The target is a GmrSD restriction endonucleases N-terminal domain-containing protein from Pseudomonadota.

Target sequence: MPIPPPLLKGTLHDYQIGHLVDIPPPGPAVPAERRLLNLTLPPWQRPEVWTQAQKRRFVEGIFLGLGCGQYVVNGSDWEPDGQPKPMSAWLLDGQQRISALRDFLAGDLVVFDDVCFPSMPAADQLRFKRRPFQCFELDYTIDENALMELYDRLNFSGTPHTAEQRVLPSPSIQKEARHD

Starting minibinder sequence: MTLEELEAEAQRLYREQKEFDRALNDFIDRVIASEGDEADSPKLQAANEGDEEYNRLQDRYHAAAKRYKRAKHAAQ

All structures and effects on binding described here are computational predictions, not measurements.

## Leu24 to Lys

Changing Leu24 to Lys, in the binder's first helix, is predicted to diminish binding sharply. The leucine rests against the target's Arg130, whereas the mutant cannot be placed on the target with confidence. Lysine would bring a positive charge next to arginine, so repulsion and the loss of a nonpolar contact may both contribute. The starting design remains the reference, the best design so far and the basis for the next mutant.

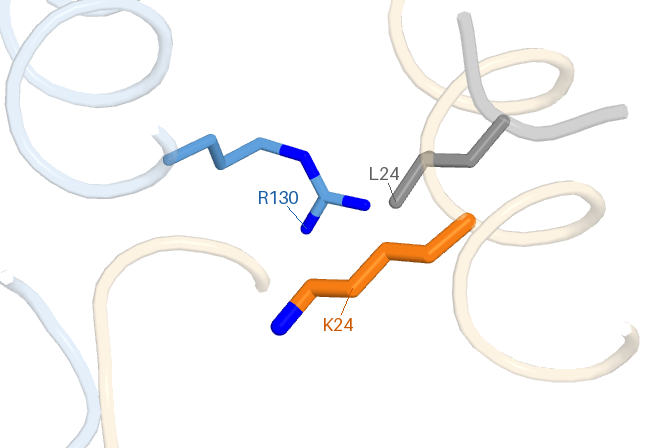
Leu24 to Lys beside target Arg130, with the old side chain in gray, the new one in orange and the target residue in blue. Dashes in these pictures mark polar contacts in a single prediction; only those that persist from model to model count as bonds in the text.

## His62 to Phe

Replacing His62 with Phe, in the binder's second helix, is predicted to be beneficial. The histidine lies against the target's His13 and Tyr15 and hydrogen-bonds to His13. Phenylalanine gives up that bond but stays in contact with both residues, suggesting that this aromatic patch suits a larger, nonpolar ring better than a polar one. This mutant becomes the reference.

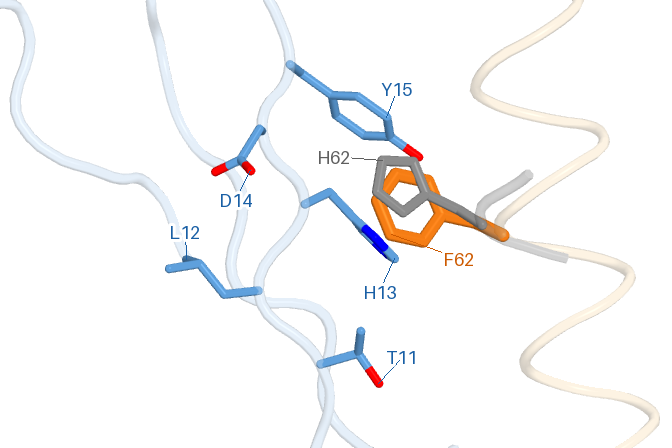
His62 to Phe, with the target stretch from Thr11 to Tyr15.

## Glu38 to Arg

In the loop between the binder's helices, Glu38 to Arg is computed to be highly unfavorable. Either side chain only grazes the target's Ala122. Elsewhere, binder Asp37 gains contact with target Ala123, including a hydrogen bond to its backbone, while binder Asn55 loses touch with target Ile23. These small rearrangements do not explain so large an effect, and the edit is dropped.

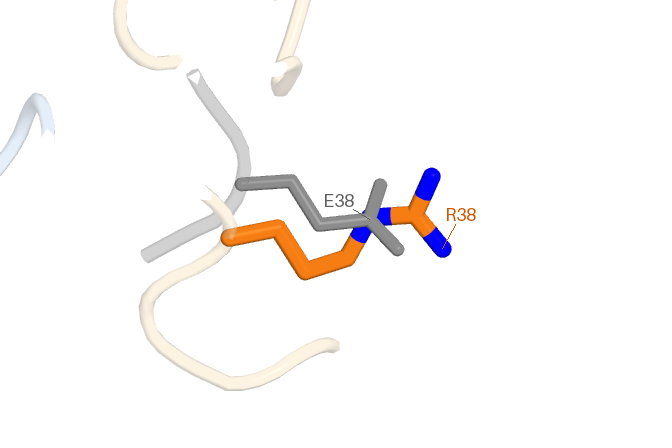
Glu38 to Arg, with no target residue near enough to be drawn.

## Arg70 to Thr

The edit of Arg70 to Thr, late in the binder's second helix, is predicted to be very harmful. Arginine forms a salt bridge with Asp77 in a target loop, and with threonine no reliable binding arrangement emerges. A short, neutral side chain probably has neither the reach nor the charge to engage the aspartate. The reference keeps Arg70.

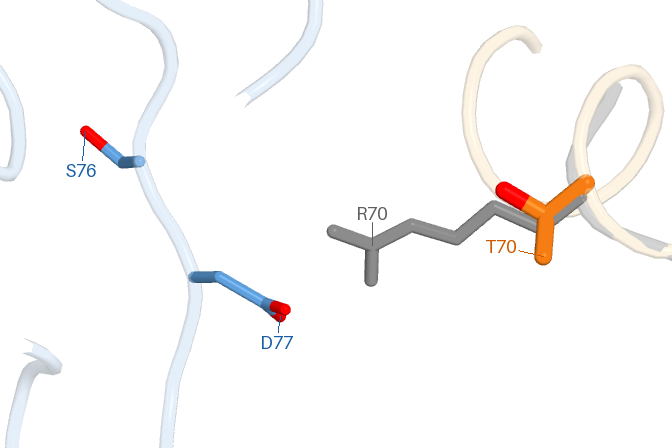
Arg70 to Thr near target Ser76 and Asp77, with the mutant laid onto the reference's pose.

## Asn25 to Ile

Binding is predicted to diminish greatly when Asn25, in the binder's first helix, becomes Ile. The asparagine hydrogen-bonds to the target's Arg130, which a hydrocarbon side chain cannot do. That loss is a plausible cause, although the mutant's placement is too uncertain for its contacts to be read. The edit is not kept.

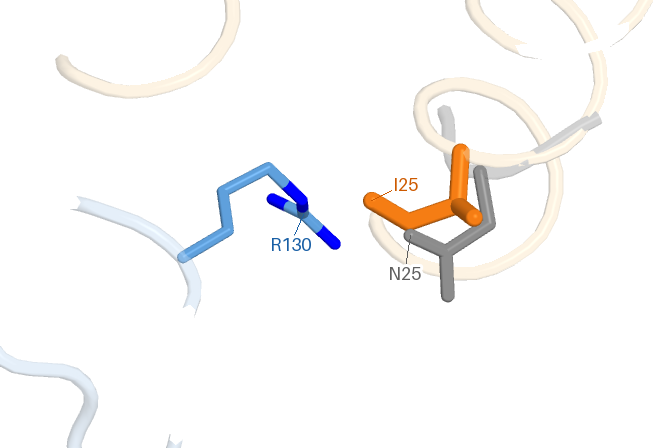
Asn25 to Ile beside target Arg130, with the mutant superimposed on the reference's pose.

## Tyr54 to Leu

Tyr54 to Leu, in the binder's second helix, is predicted to be strongly deleterious. Tyrosine leans on the target's Gln16 in the reference, but the mutant yields no trustworthy model of the complex. Leucine is shorter and lacks both the flat ring and the hydroxyl, so it may fit poorly against this polar part of the target. Tyr54 stays.

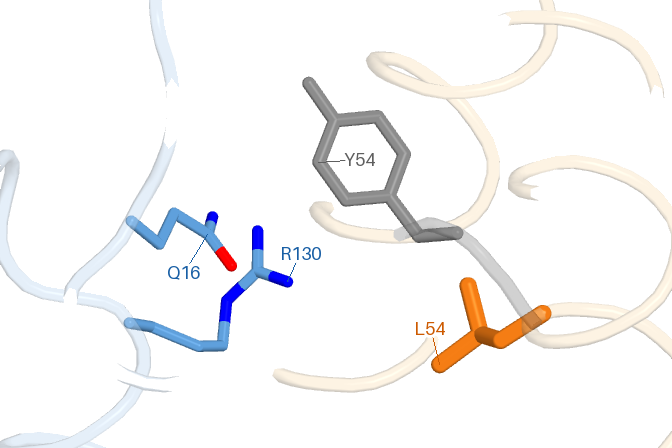
Tyr54 to Leu near target Gln16 and Arg130, with the mutant laid onto the reference's pose.

## Glu38 to Asn

Changing the binder's loop residue Glu38 to Asn is predicted to be very harmful. The glutamate's faint contact with target Ala122 gives way to no consistent contact at all. Binder Asp37 also ceases to sit close to target Asp124, which ought to ease a repulsion between like charges. The contacts therefore do not account for the outcome, and the reference is unchanged.

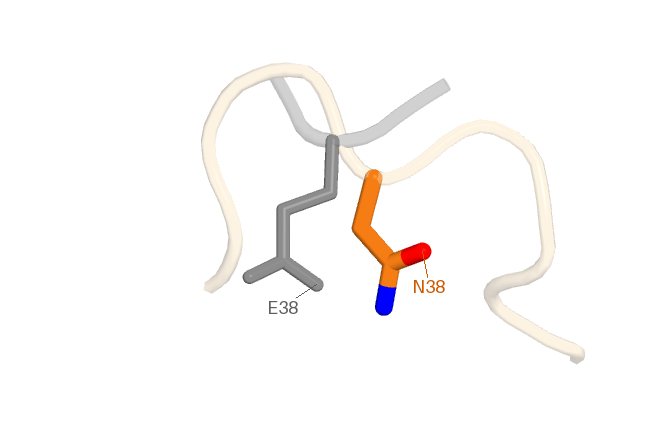
Glu38 to Asn, with no target residue within drawing distance.

## Leu24 to Lys alongside Phe62

Made in a binder that now carries Phe62, Leu24 to Lys is again computed to be highly unfavorable. As before, leucine touches target Arg130 and the lysine mutant has no dependable placement. The gain at position 62 evidently does not compensate for disturbing this separate patch, so Leu24 is retained.

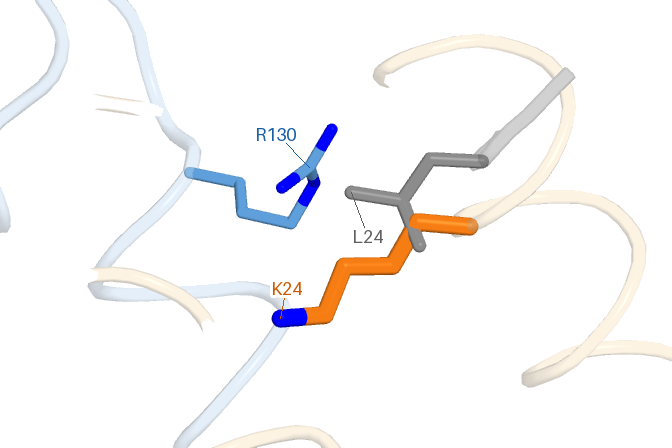
Leu24 to Lys, shown with target Arg130.

## Lys66 to Tyr

Substituting Tyr for Lys66 in the binder's second helix is predicted to diminish binding severely. In the reference, the lysine makes a salt bridge with Glu137 on a target strand and a hydrogen bond to the backbone of target Ser76. How the mutant would sit is unresolved. Tyrosine removes the positive charge, the likeliest problem, and its rigid ring may also be hard to accommodate. The edit is discarded.

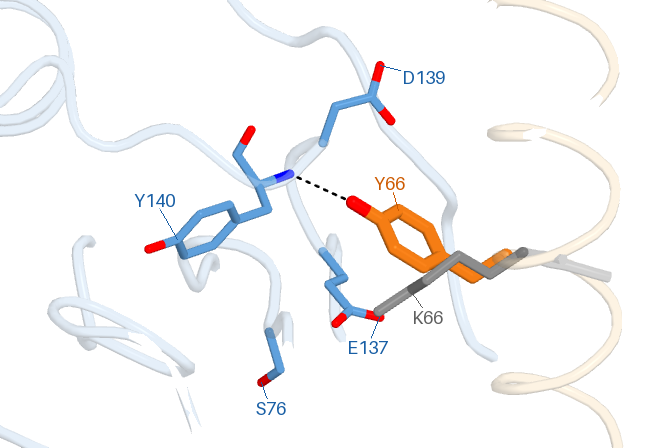
Lys66 to Tyr among target Ser76, Glu137, Asp139 and Tyr140.

## Asn25 to Tyr

The binder edit Asn25 to Tyr is predicted to be strongly deleterious. It removes the first-helix amide that hydrogen-bonds to target Arg130, and the complex is no longer modelled with confidence. Tyrosine, unlike isoleucine, can form hydrogen bonds, but its hydroxyl lies much farther from the backbone. Together the two mutants suggest a need for a compact polar group, and Asn25 remains.

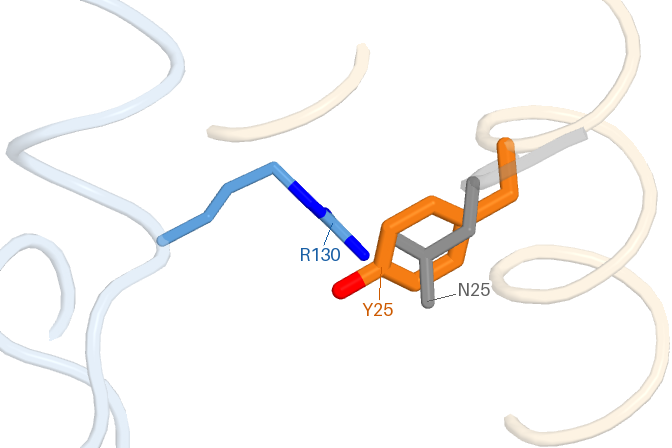
Asn25 to Tyr next to target Arg130.

## Asn55 to His

Changing Asn55 to His, in the binder's second helix, is predicted to boost binding. Asparagine contacts the target's His19 and Ile23 and hydrogen-bonds to Asp22. Histidine preserves all of this and also reaches target Gln16 and Gly18. Its ring probably helps by covering more surface while still offering a polar atom to the aspartate.

Nearby, target Asp14 gains a salt bridge with binder Lys18 and a hydrogen bond with binder Gln58, which may add to the benefit. Binder Tyr54 loses its contact with Gln16, so that contact alone may not explain the earlier result with leucine. This mutant, carrying Phe62 and His55, becomes the reference.

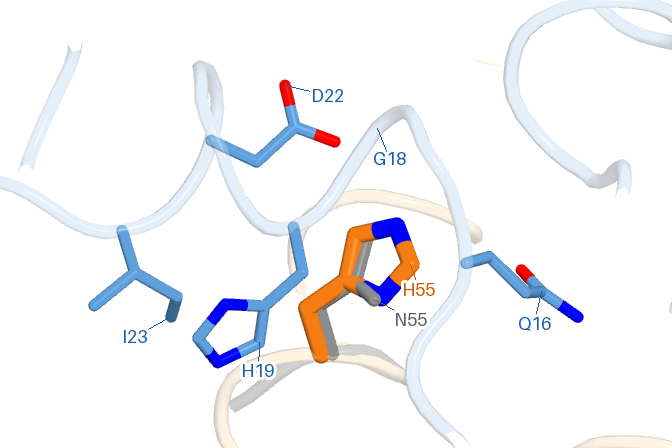
Asn55 to His with target Gln16, Gly18, His19, Asp22 and Ile23.

## Arg70 to Met

Arg70 to Met in the binder is computed to be very unfavorable. The salt bridge to target Asp77 disappears, methionine finds no lasting partner, and the binder shifts on the target. In the new position, binder Tyr14 hydrogen-bonds to target Asp14, and binder Asp21 to target Gln16 and, through its backbone, Arg130. Binder Asp37 and Asp51 move clear of like charges, but the bridge from binder Lys18 to target Asp14 breaks.

Since long methionine and short threonine both fare badly, arginine's charge seems to matter more than length alone. The reference stands.

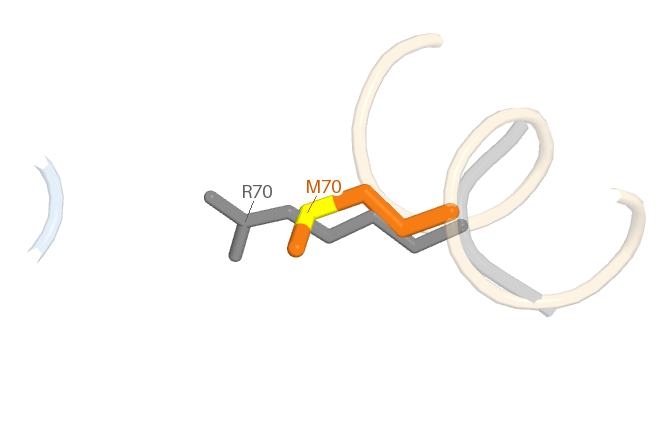
Arg70 to Met, with the old binder laid onto the new pose and no target residue close enough to be drawn.

## Lys66 to Ser

Shortening the binder's Lys66 to Ser is predicted to be highly deleterious. Lysine pairs with target Glu137, whereas serine makes no stable contact with the target. Binder Ile32 picks up target Arg127, but binder Arg56 and Asp59 no longer nestle against target Ile23 and His19, respectively. With both a small and a bulky neutral residue disfavored, the lost salt bridge is the simplest shared explanation. Lys66 is kept.

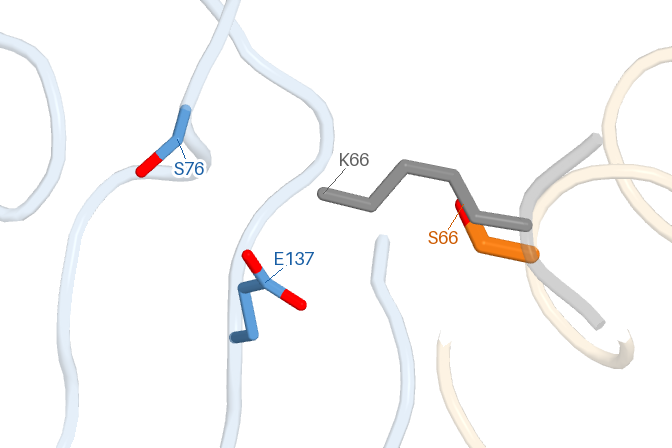
Lys66 to Ser near target Ser76 and Glu137.

## Asp59 to Asn

In the binder's second helix, Asp59 to Asn is predicted to diminish binding greatly. Aspartate hydrogen-bonds to the target's Tyr15 and His19, while asparagine makes neither bond and touches Ile23 instead. Binder Arg56 loses its own contact with Ile23, and the links that target Asp14 had gained with binder Lys18 and Gln58 vanish.

The two side chains are nearly the same size, so the difference is probably chemical: a charged carboxylate accepts hydrogen bonds at both oxygens, and an amide swaps one of them for a donor. The edit is set aside.

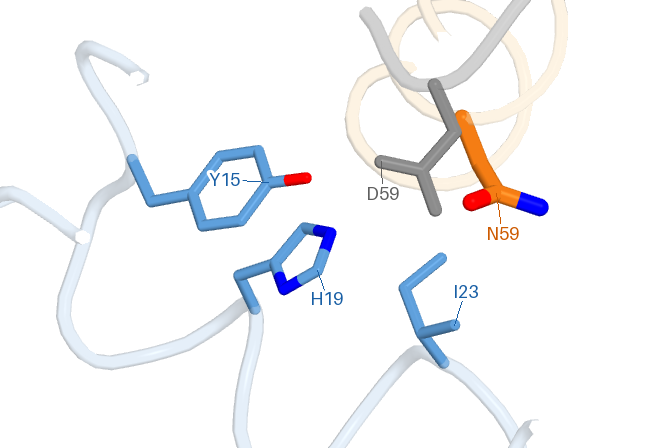
Asp59 to Asn with target Tyr15, His19 and Ile23.

## Ala39 to Ile

Enlarging Ala39 to Ile in the binder's loop is predicted to be harmful. Alanine just brushes target Ala122, and isoleucine settles against target Pro121. The new contact does not explain the decline, though a bulky, branched side chain might suit the loop's shape less well. Ala39 stays in the reference.

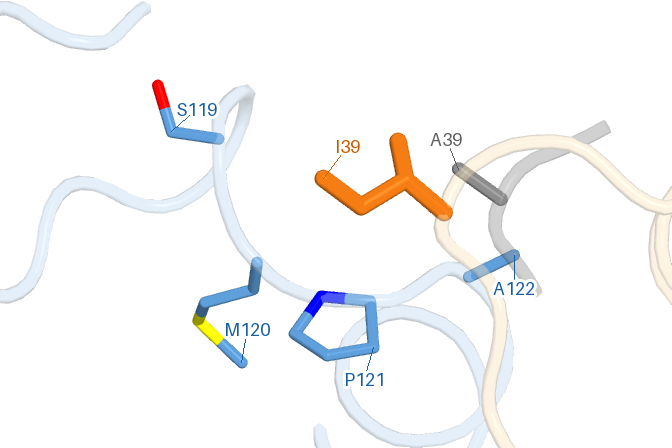
Ala39 to Ile beside target Ser119, Met120, Pro121 and Ala122.

## Leu24 to Glu

Leu24 to Glu, in the binder's first helix, is computed to be strongly unfavorable. Glutamate could in principle pair with target Arg130, which the leucine touches, yet the mutant has no convincing bound arrangement. Because charges of both signs do badly here, repulsion cannot be the common cause. The position more likely needs nonpolar surface, against the arginine or within the binder's own fold. The edit is not carried forward.

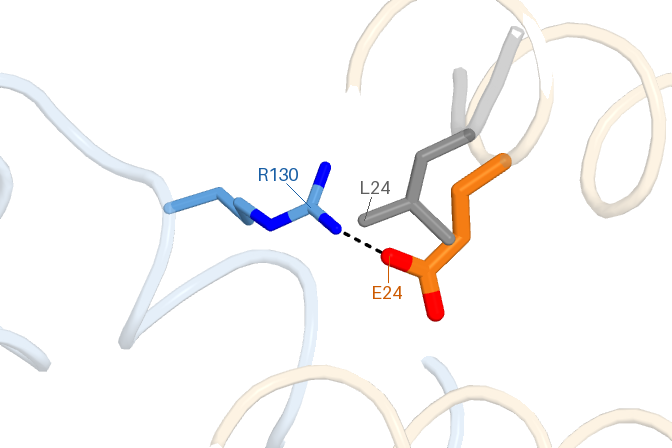
Leu24 to Glu beside target Arg130.

## Glu38 to Val

Replacing the binder's Glu38 with Val is predicted to be deleterious. Valine, like glutamate, only skims target Ala122, and binder Gln58 loses a hydrogen bond to target Asp14 well away from the edit. The local contacts offer no clear cause. All three replacements at this position remove a negative charge, so an effect on electrostatics or loop conformation is possible. The reference keeps Glu38.

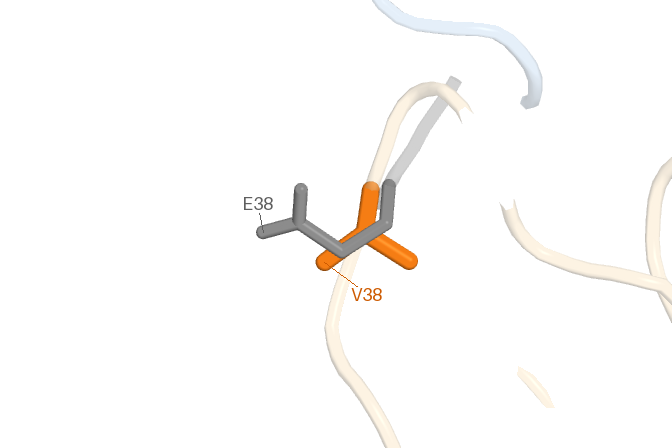
Glu38 to Val, with no target residue close enough to appear.

## The resulting design and what the target favors

The best design in the series combines His62 to Phe with Asn55 to His. Together these edits are predicted to boost binding greatly over the start, and the interface is modelled with confidence.

Final sequence: MTLEELEAEAQRLYREQKEFDRALNDFIDRVIASEGDEADSPKLQAANEGDEEYHRLQDRYFAAAKRYKRAKHAAQ

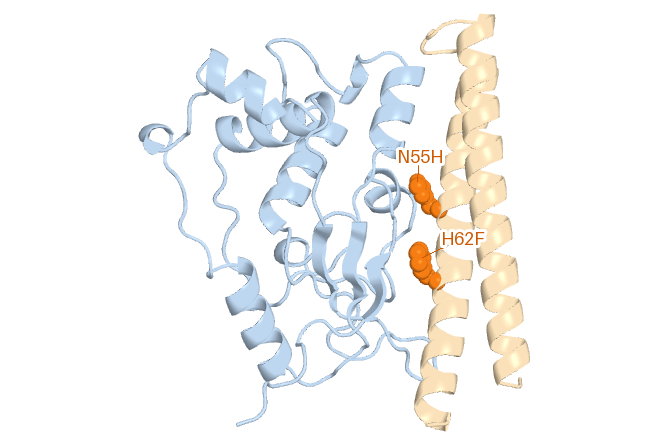
The whole final complex, with the target in pale blue, the binder in pale orange and the changed side chains, His55 and Phe62, as orange spheres.

Along the target stretch from His13 to Ile23, the predictions favor rings matched to their surroundings. Binder position 62 does better with nonpolar Phe against target His13 and Tyr15, and position 55 with His, which broadens the contact while keeping a hydrogen bond to target Asp22. Between them, binder Asp59 supplies a carboxylate for target Tyr15 and His19, and even its amide counterpart is a poor substitute.

Around target Arg130, the models favor nonpolar Leu at binder position 24 and compact, polar Asn at 25, accompanied by salt bridges from binder Asp21 and Asp51. Toward the end of the second helix they favor long, positive side chains, with binder Lys66 and Arg70 meeting target Glu137 and Asp77. Binder Lys69 pairs similarly with target Asp139, and binder Ile28, Ile32 and Leu44 cover the target helix at Ala123 and Leu126, although no mutant tests these.

The predictions argue against a charge at binder position 24, bulky or hydrophobic residues at 25, and neutralizing 59, 66 or 70. They also favor leaving Tyr54, Glu38 and Ala39 in place: these binder residues touch the target little in the final model, yet every replacement tried is computed to be unfavorable.